# Side-chain changes in a minibinder for peptidyl-prolyl cis-trans isomerase-like 3

The target was peptidyl-prolyl cis-trans isomerase-like 3.

Target sequence: MSVTLHTDVGDIKIEVFCERTPKTCENFLALCASNYYNGCVFHRNIKGFMVQTGDPTGTGRGGSSIWGKKFEDEYSEYLKHNVRGVVSMANNGPNTNGSQFFITYGKQPHLDMKYTVFGKVIDGLETLDELEKLPVNEKTYRPLNDVHIKDITIHANPFAQ

Starting binder sequence: DMEESARRMLEDLRRQAEESKKRGEDITLADLLRRTIAAFKRYLPGSPIVKFLIREFEKELRQ

Computed backbone of the complex, before any changes:
Amino acid sequence: MSVTLHTDVGDIKIEVFCERTPKTCENFLALCASNYYNGCVFHRNIKGFMVQTGDPTGTGRGGSSIWGKKFEDEYSEYLKHNVRGVVSMANNGPNTNGSQFFITYGKQPHLDMKYTVFGKVIDGLETLDELEKLPVNEKTYRPLNDVHIKDITIHANPFAQ
Amino acid sequence: DMEESARRMLEDLRRQAEESKKRGEDITLADLLRRTIAAFKRYLPGSPIVKFLIREFEKELRQ
């Protein structure tokens, strides 16, 4: 399965790894299907590191899973923060996954076995380039002009349109 | 808590329907519920939480 994030600066197509991260993908796909992420901002954007989103409050402190509670990490030795465009769950320590996720701008091995990798950007790397260039607040890393996920399209096949 | 999740999601969909009305669009709460149920059935048919949410949304459609 894949999804396309339709953002203010272009599309990002993400393949989700349902077999190795079944609970994380169940959560993510259900939140996508229910329009939970519609209108979310990219609230934290750190050049050379990652861009974070998935908080409907836009504060960086909000968001909830499809179950209404935090859920467990799903690590795999086959899924690492090893390239640009890795998609991973944000958290506040072990087993605190909610709704927030991030996309890496490059290799970040210090995140391995601390954050659940559940997807990879398979199209729209130009959109990541545009996000990375955006001016941000120097202290909070929030983009000076809000950038939104407008809506999300779910695809049954990673290469389907 | 599944009931909390259903209440939160219904509140969110009601908010989206209200925003659609403010924009002069024809997207109602019933439209959003039907669309979400269809997506859940198509992409997440085996999910217990999703099955619960579908039942709660169908109750809301019946009013």

Every structure and every effect on binding described here is a computed prediction, presumably a reasonable guess, and none was measured.

## 1. Ile49Leu

The first step made the change Ile49Leu, and the modelled interface deteriorated sharply. In the starting design, Ile49 of the binder's third helix rested against the target's loop residues Ile66 and Trp67. The variant could not be placed reliably on the target. Leucine is just as hydrophobic but branches differently, so shape may have mattered. The starting design remained the incumbent.

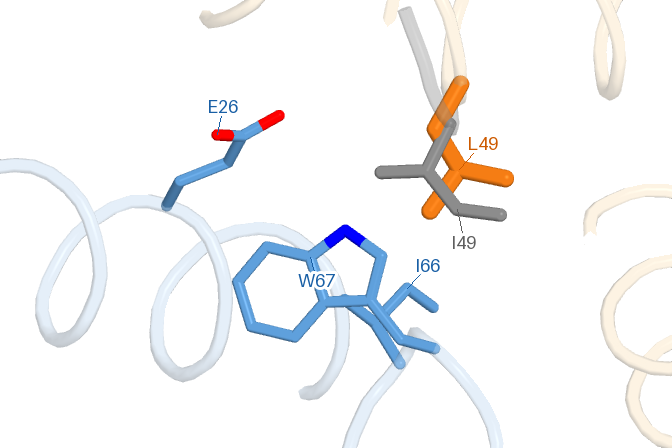
Ile49Leu near target Glu26, Ile66 and Trp67, with the old side chain in gray, the new one in orange and target residues in blue. Throughout, dashed lines are the polar contacts of just the one model drawn; the text goes by what most predictions agree on, which may be fewer bonds.

## 2. Phe40Leu

With Phe40Leu, the modelled interface became much worse. The ring of Phe40, on the binder's second helix, had covered Ala30, Ala33 and Ser34 of a target helix. No dependable bound arrangement emerged with leucine. Such small target side chains leave a shallow surface, which probably suited a broad, flat ring.

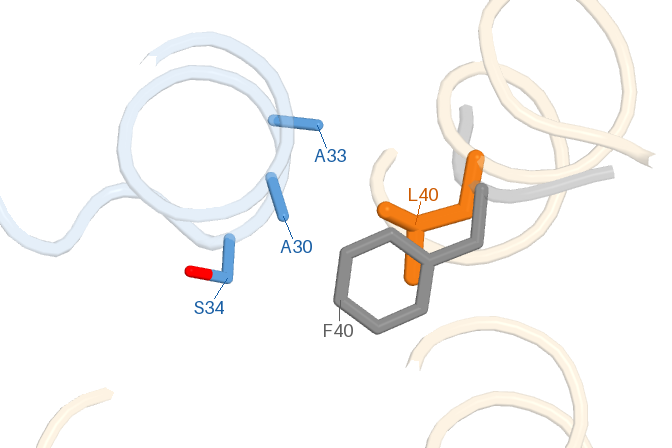
Phe40Leu beside target Ala30, Ala33 and Ser34.

## 3. Thr36Asn + Ile49His

Combining Thr36Asn + Ile49His caused a large deterioration in the modelled interface. Binder Thr36, in the second helix, had lain against target Ser34, and Ile49 against target Ile66 and Trp67. The pair enlarged one side chain and made a hydrophobic one polar. The binder's position became uncertain, and either change could have been responsible.

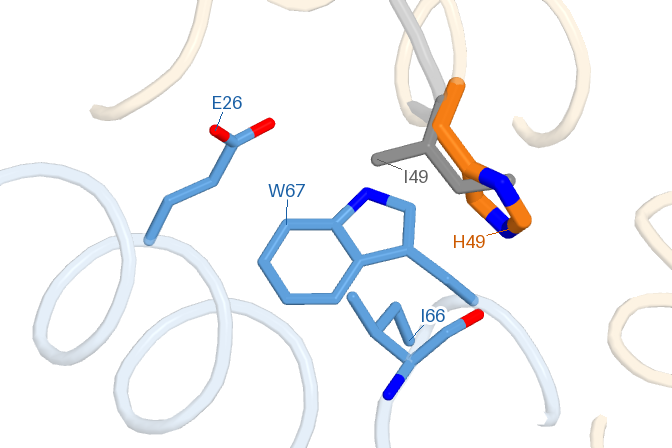
Ile49His with target Glu26, Ile66 and Trp67.

## 4. Thr36Phe

Thr36Phe left the modelled interface far poorer than the incumbent's, with no trustworthy placement of the binder. Threonine already reached target Ser34, so there was probably too little room between the helices for an aromatic ring.

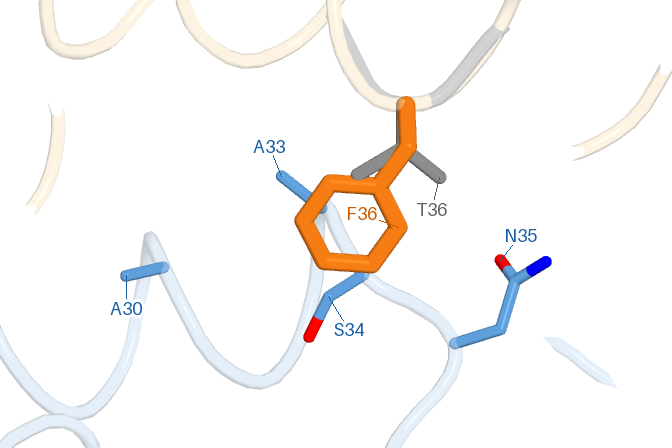
Thr36Phe, laid onto the earlier design's pose, with target Ala30, Ala33, Ser34 and Asn35.

## 5. Phe40Met

The modelled interface deteriorated with Phe40Met. Methionine only grazed target Ala30, Ala33 and Ser34, where phenylalanine had sat snugly. Elsewhere, binder Ser5 gained a hydrogen bond to the backbone of target Gly68, while binder Gln16 lost its bond to target Asn35. Together with step 2, this suggested that the patch needed the ring's breadth as well as its hydrophobicity.

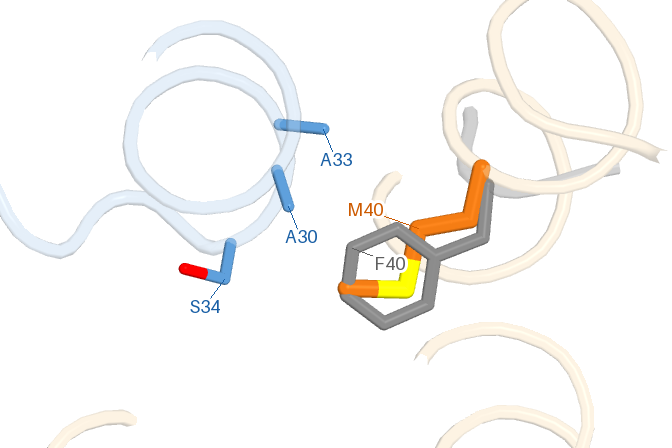
Phe40Met over target Ala30, Ala33 and Ser34.

## 6. Leu44Pro

Leu44Pro made the modelled interface deteriorate severely. Leu44, in the loop after the binder's second helix, had nestled against target Glu26, Leu29 and Ala30. The variant had no convincing position on the target. Proline is shorter and restricts the backbone, so it may have both removed packing and distorted the loop.

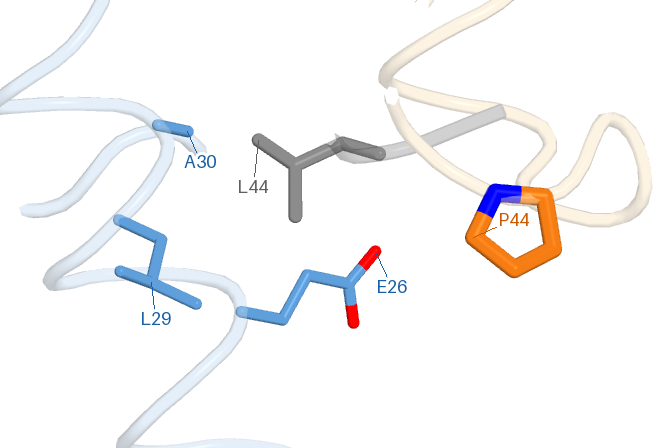
Leu44Pro, laid onto the earlier design's pose, with target Glu26, Leu29 and Ala30.

## 7. Ser47Gly + Leu53His

Under Ser47Gly + Leu53His, the modelled interface worsened greatly. Binder Ser47, in the same loop, had touched and hydrogen-bonded to target Glu26, while Leu53 of the third helix had leaned on target Ile66. Glycine has no hydroxyl, and histidine is a more polar partner for isoleucine. No reliable complex was predicted, and the two effects could not be separated.

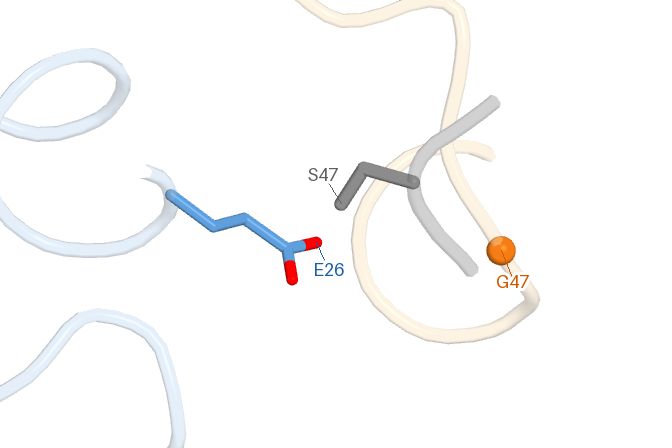
Ser47Gly next to target Glu26.

## 8. Pro48Asn + Val50Gln

Pro48Asn + Val50Gln also brought a steep decline in the modelled interface. These residues near the start of the binder's third helix had only brushed the target, Pro48 at Glu26 and Val50 at Ala30. Such faint contacts did not explain why the binder's placement became unreliable. The pair may have helped shape the binder itself.

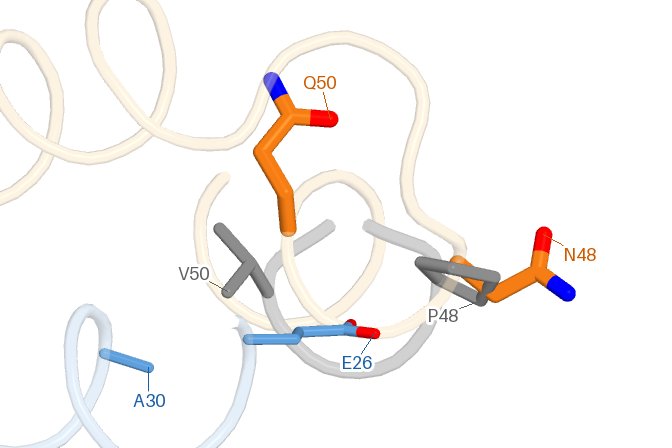
Pro48Asn + Val50Gln with target Glu26 and Ala30.

## 9. Ala39Arg

With Ala39Arg, the modelled interface improved greatly. Alanine, on the binder's second helix, had scarcely reached target Ala33. Arginine lay against that residue and hydrogen-bonded to the backbones of target Ala33 and Ile152, and also to target Asn35. Nearby, binder Arg35 gained a salt bridge with target Asp151.

Arginine's long chain ends in a group rich in hydrogen-bond donors, which suits exposed backbone carbonyls. It apparently tied the target's helix and strand to the binder together. This variant became the incumbent.

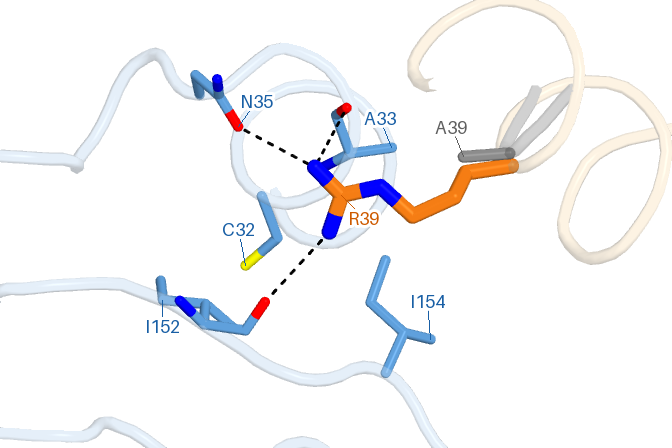
Ala39Arg among target Cys32, Ala33, Asn35, Ile152 and Ile154.

## 10. Tyr43Phe

Tyr43Phe left the modelled interface essentially unchanged. Tyr43, in the binder's second helix, had rested on target Met1, Ile154 and Ala156 and hydrogen-bonded to the Ile154 backbone. Phenylalanine lost that bond but kept the packing and added target His155. The ring therefore seemed to matter more than the hydroxyl. The incumbent kept tyrosine.

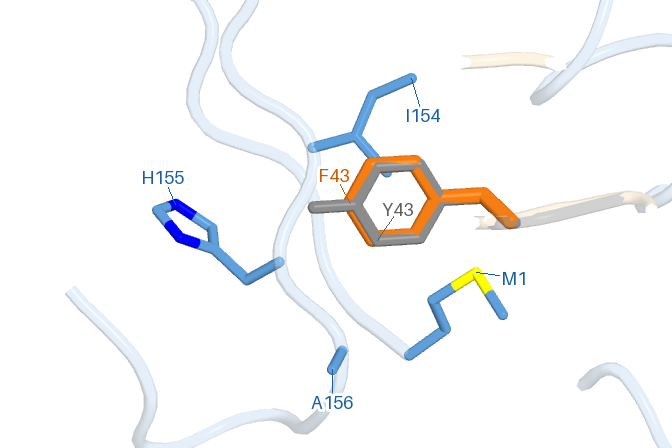
Tyr43Phe against target Met1, Ile154, His155 and Ala156.

## 11. Ser47Thr + Val50Ala

Deterioration of the modelled interface followed Ser47Thr + Val50Ala. Binder Thr47 still touched target Glu26 but, despite having a hydroxyl, lost serine's hydrogen bond to it. Ala50 made no consistent contact where valine had skimmed target Ala30, and binder Phe40 lost contact with target Ser34. This region may have loosened, though neither change was tested alone.

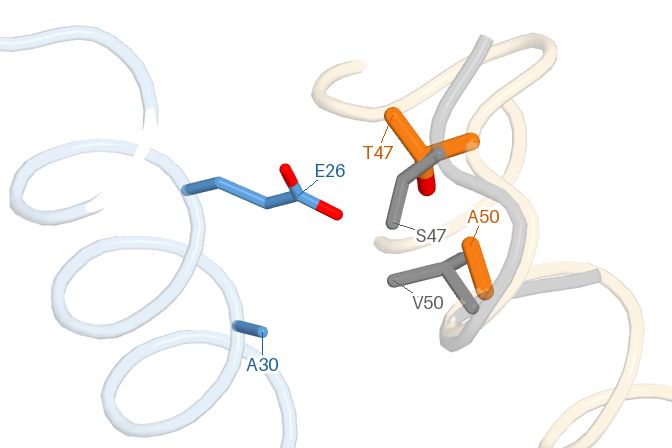
Ser47Thr + Val50Ala near target Glu26 and Ala30.

## 12. Arg39Glu

Arg39Glu set the modelled interface back a long way. Glutamate made only glancing contact with target Ala33. The hydrogen bonds to target Ala33, Ile152 and Asn35 disappeared, as did the salt bridge between binder Arg35 and target Asp151. A carboxylate cannot donate hydrogen bonds to carbonyls and might be repelled by Asp151, which supported the view that this site needed a long donor.

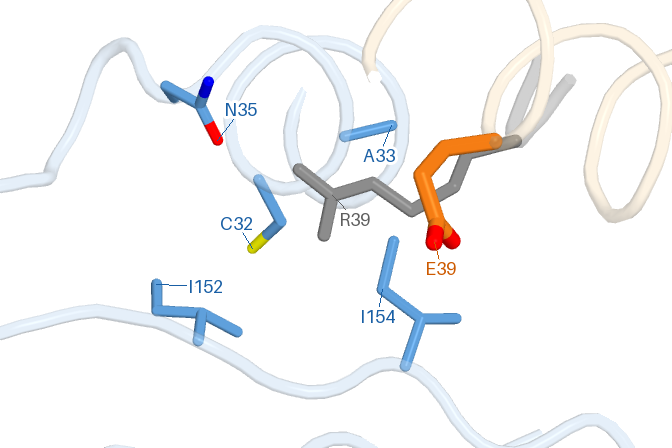
Arg39Glu among target Cys32, Ala33, Asn35, Ile152 and Ile154.

## 13. Ser5Phe + Ile49Leu

The modelled interface deteriorated markedly with Ser5Phe + Ile49Leu. Ser5, on the binder's first helix, had hydrogen-bonded to the backbone of target Ile66. Phenylalanine instead pressed against target Ser65 and Ile66, and binder Asp1 lost its backbone-to-backbone bond with target Trp67. Leu49 kept isoleucine's contacts with target Ile66 and Trp67. The lost bonds were a plausible cost, but Ile49Leu had been damaging alone in step 1, so Ser5Phe could not be singled out.

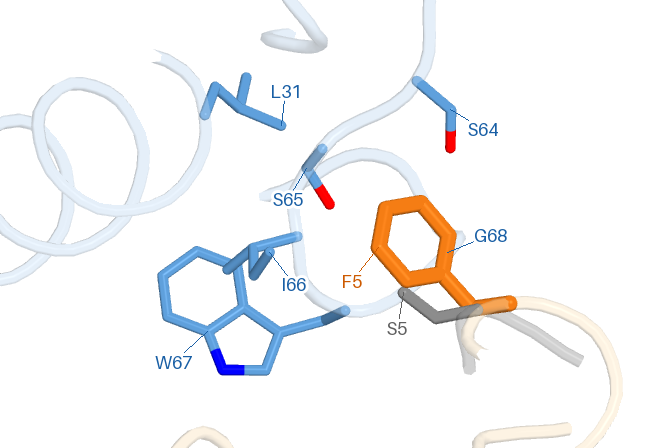
Ser5Phe with target Leu31, Ser64, Ser65, Ile66, Trp67 and Gly68.

## 14. Tyr43Arg + Leu44Ile

After Tyr43Arg + Leu44Ile, the modelled interface was much weaker, and the binder could not be positioned with any certainty. A charged side chain had replaced the ring on target Met1, Ile154 and Ala156, and a differently branched one had replaced the leucine on target Glu26, Leu29 and Ala30. Either could have disrupted this largely nonpolar packing.

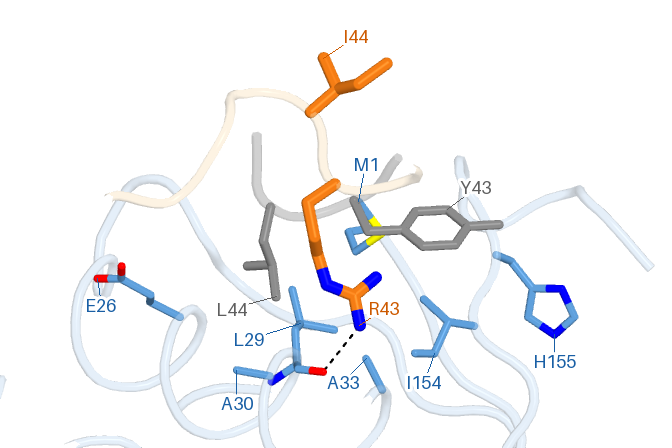
Tyr43Arg + Leu44Ile with target Met1, Glu26, Leu29, Ala30, Ala33, Ile154 and His155.

## 15. Tyr43Asp + Leu53Glu

Tyr43Asp + Leu53Glu produced a major deterioration in the modelled interface, leaving no credible bound arrangement. Both binder residues had faced hydrophobic target side chains, Tyr43 at Met1 and Ile154, and Leu53 at Ile66. Burying carboxylates there would probably strip them of water without supplying partners, though each change's share was unknown.

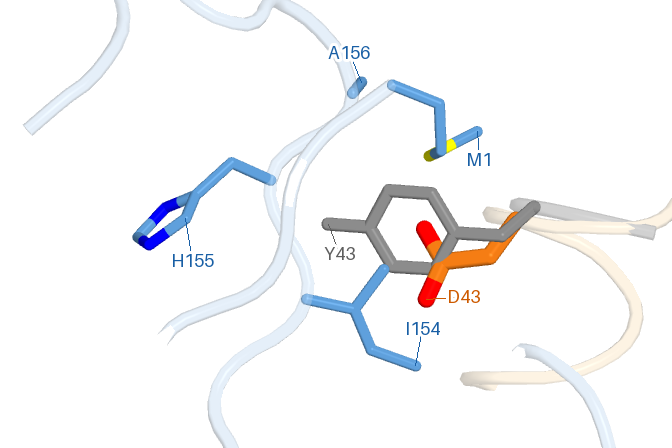
Tyr43Asp beside target Met1, Ile154, His155 and Ala156.

## 16. Thr36Ser

Thr36Ser improved the modelled interface. Where threonine had rested on target Ser34, serine hydrogen-bonded to the backbone of target Ala33. Binder Arg39 gained a bond to the backbone of target Cys32. On the binder's first helix, Gln16 gained one to the backbone of target Asn35, and Leu13 came into contact with that residue.

Removing a methyl group may have let the helices settle closer, which fitted the poor results of variants with larger residues here. Ser36 joined Arg39 in the incumbent.

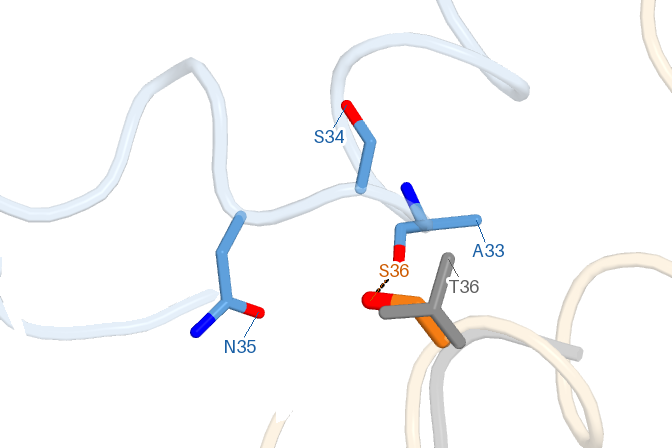
Thr36Ser near target Ala33, Ser34 and Asn35.

## 17. Arg8Ile + Asp12Asn

With Arg8Ile + Asp12Asn, both on the binder's first helix, the modelled interface improved. In the incumbent, Arg8 had only grazed target Ser64, whereas isoleucine sat against it. Asp12 had lightly touched target Asn35 and Tyr36; asparagine also brushed target Ser34 and Pro56. Binder Ser5 gained packing against target Trp67, and binder Met9 against target Leu31 and Tyr36, while binder Leu13 lost target Asn35.

Replacing two charged residues with neutral ones may have seated the helix better, but neither could be credited alone. Both were carried forward.

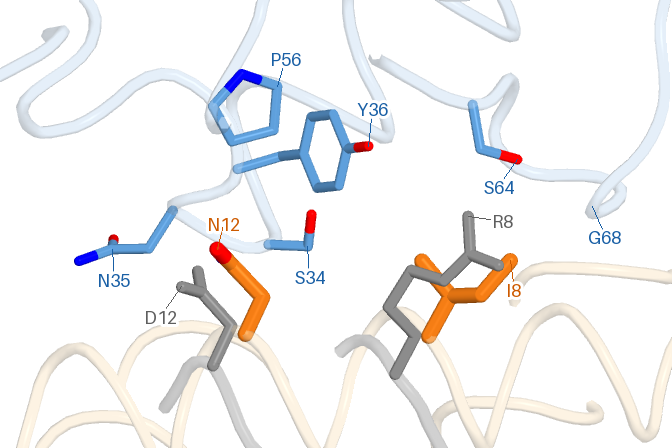
Arg8Ile + Asp12Asn with target Ser34, Asn35, Tyr36, Pro56, Ser64 and Gly68.

## 18. Met9Leu + Ser20Ala

Met9Leu + Ser20Ala, also on the first helix, made no appreciable difference to the modelled interface. Methionine had reached target Leu31, Tyr36 and Ile66, while leucine met target Ser34 and Tyr36. Binder position 20 had no lasting target contact either way. Binder Asn12 gained a hydrogen bond to the backbone of target Asn35 and binder Leu13 regained contact with that residue, but binder Ile8 lost target Ser64. Gains and losses seemed to balance, and the incumbent stayed.

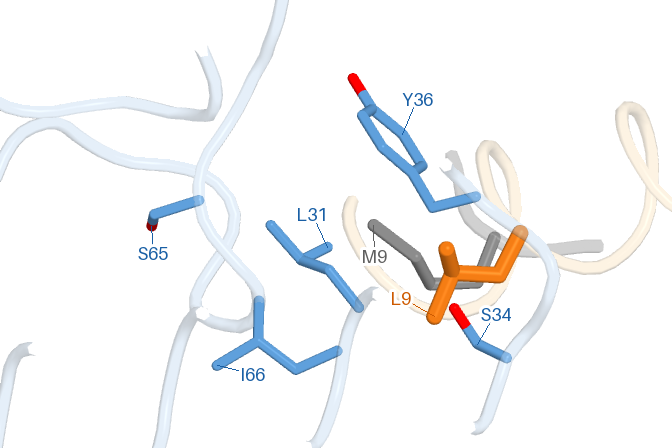
Met9Leu with target Leu31, Ser34, Tyr36, Ser65 and Ile66.

## The final design and what the target wants

The best design was the incumbent from step 17, carrying Arg8Ile + Asp12Asn + Thr36Ser + Ala39Arg. Its modelled interface was confidently predicted and far better than the starting one.

Final binder sequence: DMEESARIMLENLRRQAEESKKRGEDITLADLLRRSIARFKRYLPGSPIVKFLIREFEKELRQ

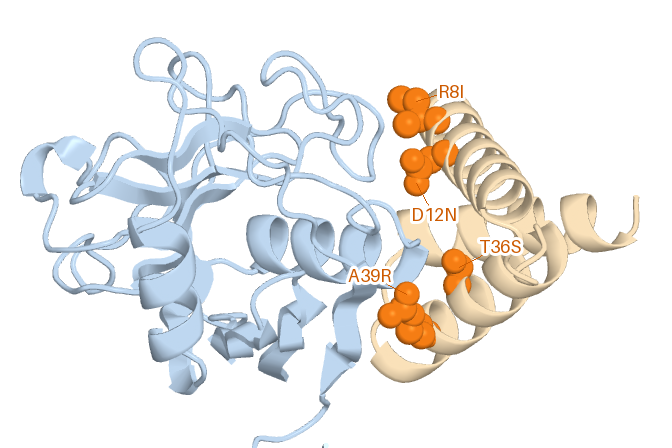
The whole final complex, with the target in pale blue, the binder in pale orange and side chains that differ from the start as orange spheres.

The predictions favored a binder anchored by its second helix. Position 39 wanted arginine, donating hydrogen bonds to the backbone of target Cys32, Ala33 and Ile152, with binder Arg35 pairing with target Asp151. Position 36 did best with a small serine. Position 40 wanted phenylalanine over target Ala30, Ala33 and Ser34, and position 43 an aromatic ring, tyrosine or phenylalanine, on target Met1 and Ile154.

Beyond that helix, the predictions favored keeping binder Leu44 on target Leu29 and Ala30, Ser47 bonded to target Glu26, and Ile49 and Leu53 against target Ile66. On the first helix, they favored the neutral pair Ile8 and Asn12, with Ser5 bonded to the target's loop backbone and a hydrophobic side chain at position 9.

The changes to avoid were bulk at position 36, a negative charge at 39, loss of the ring at 40, proline at 44 and even the conservative leucine at 49. Polar or charged replacements at 43, 49 and 53, and changes to Pro48 and Val50, were also disfavored, though that evidence came only from paired changes.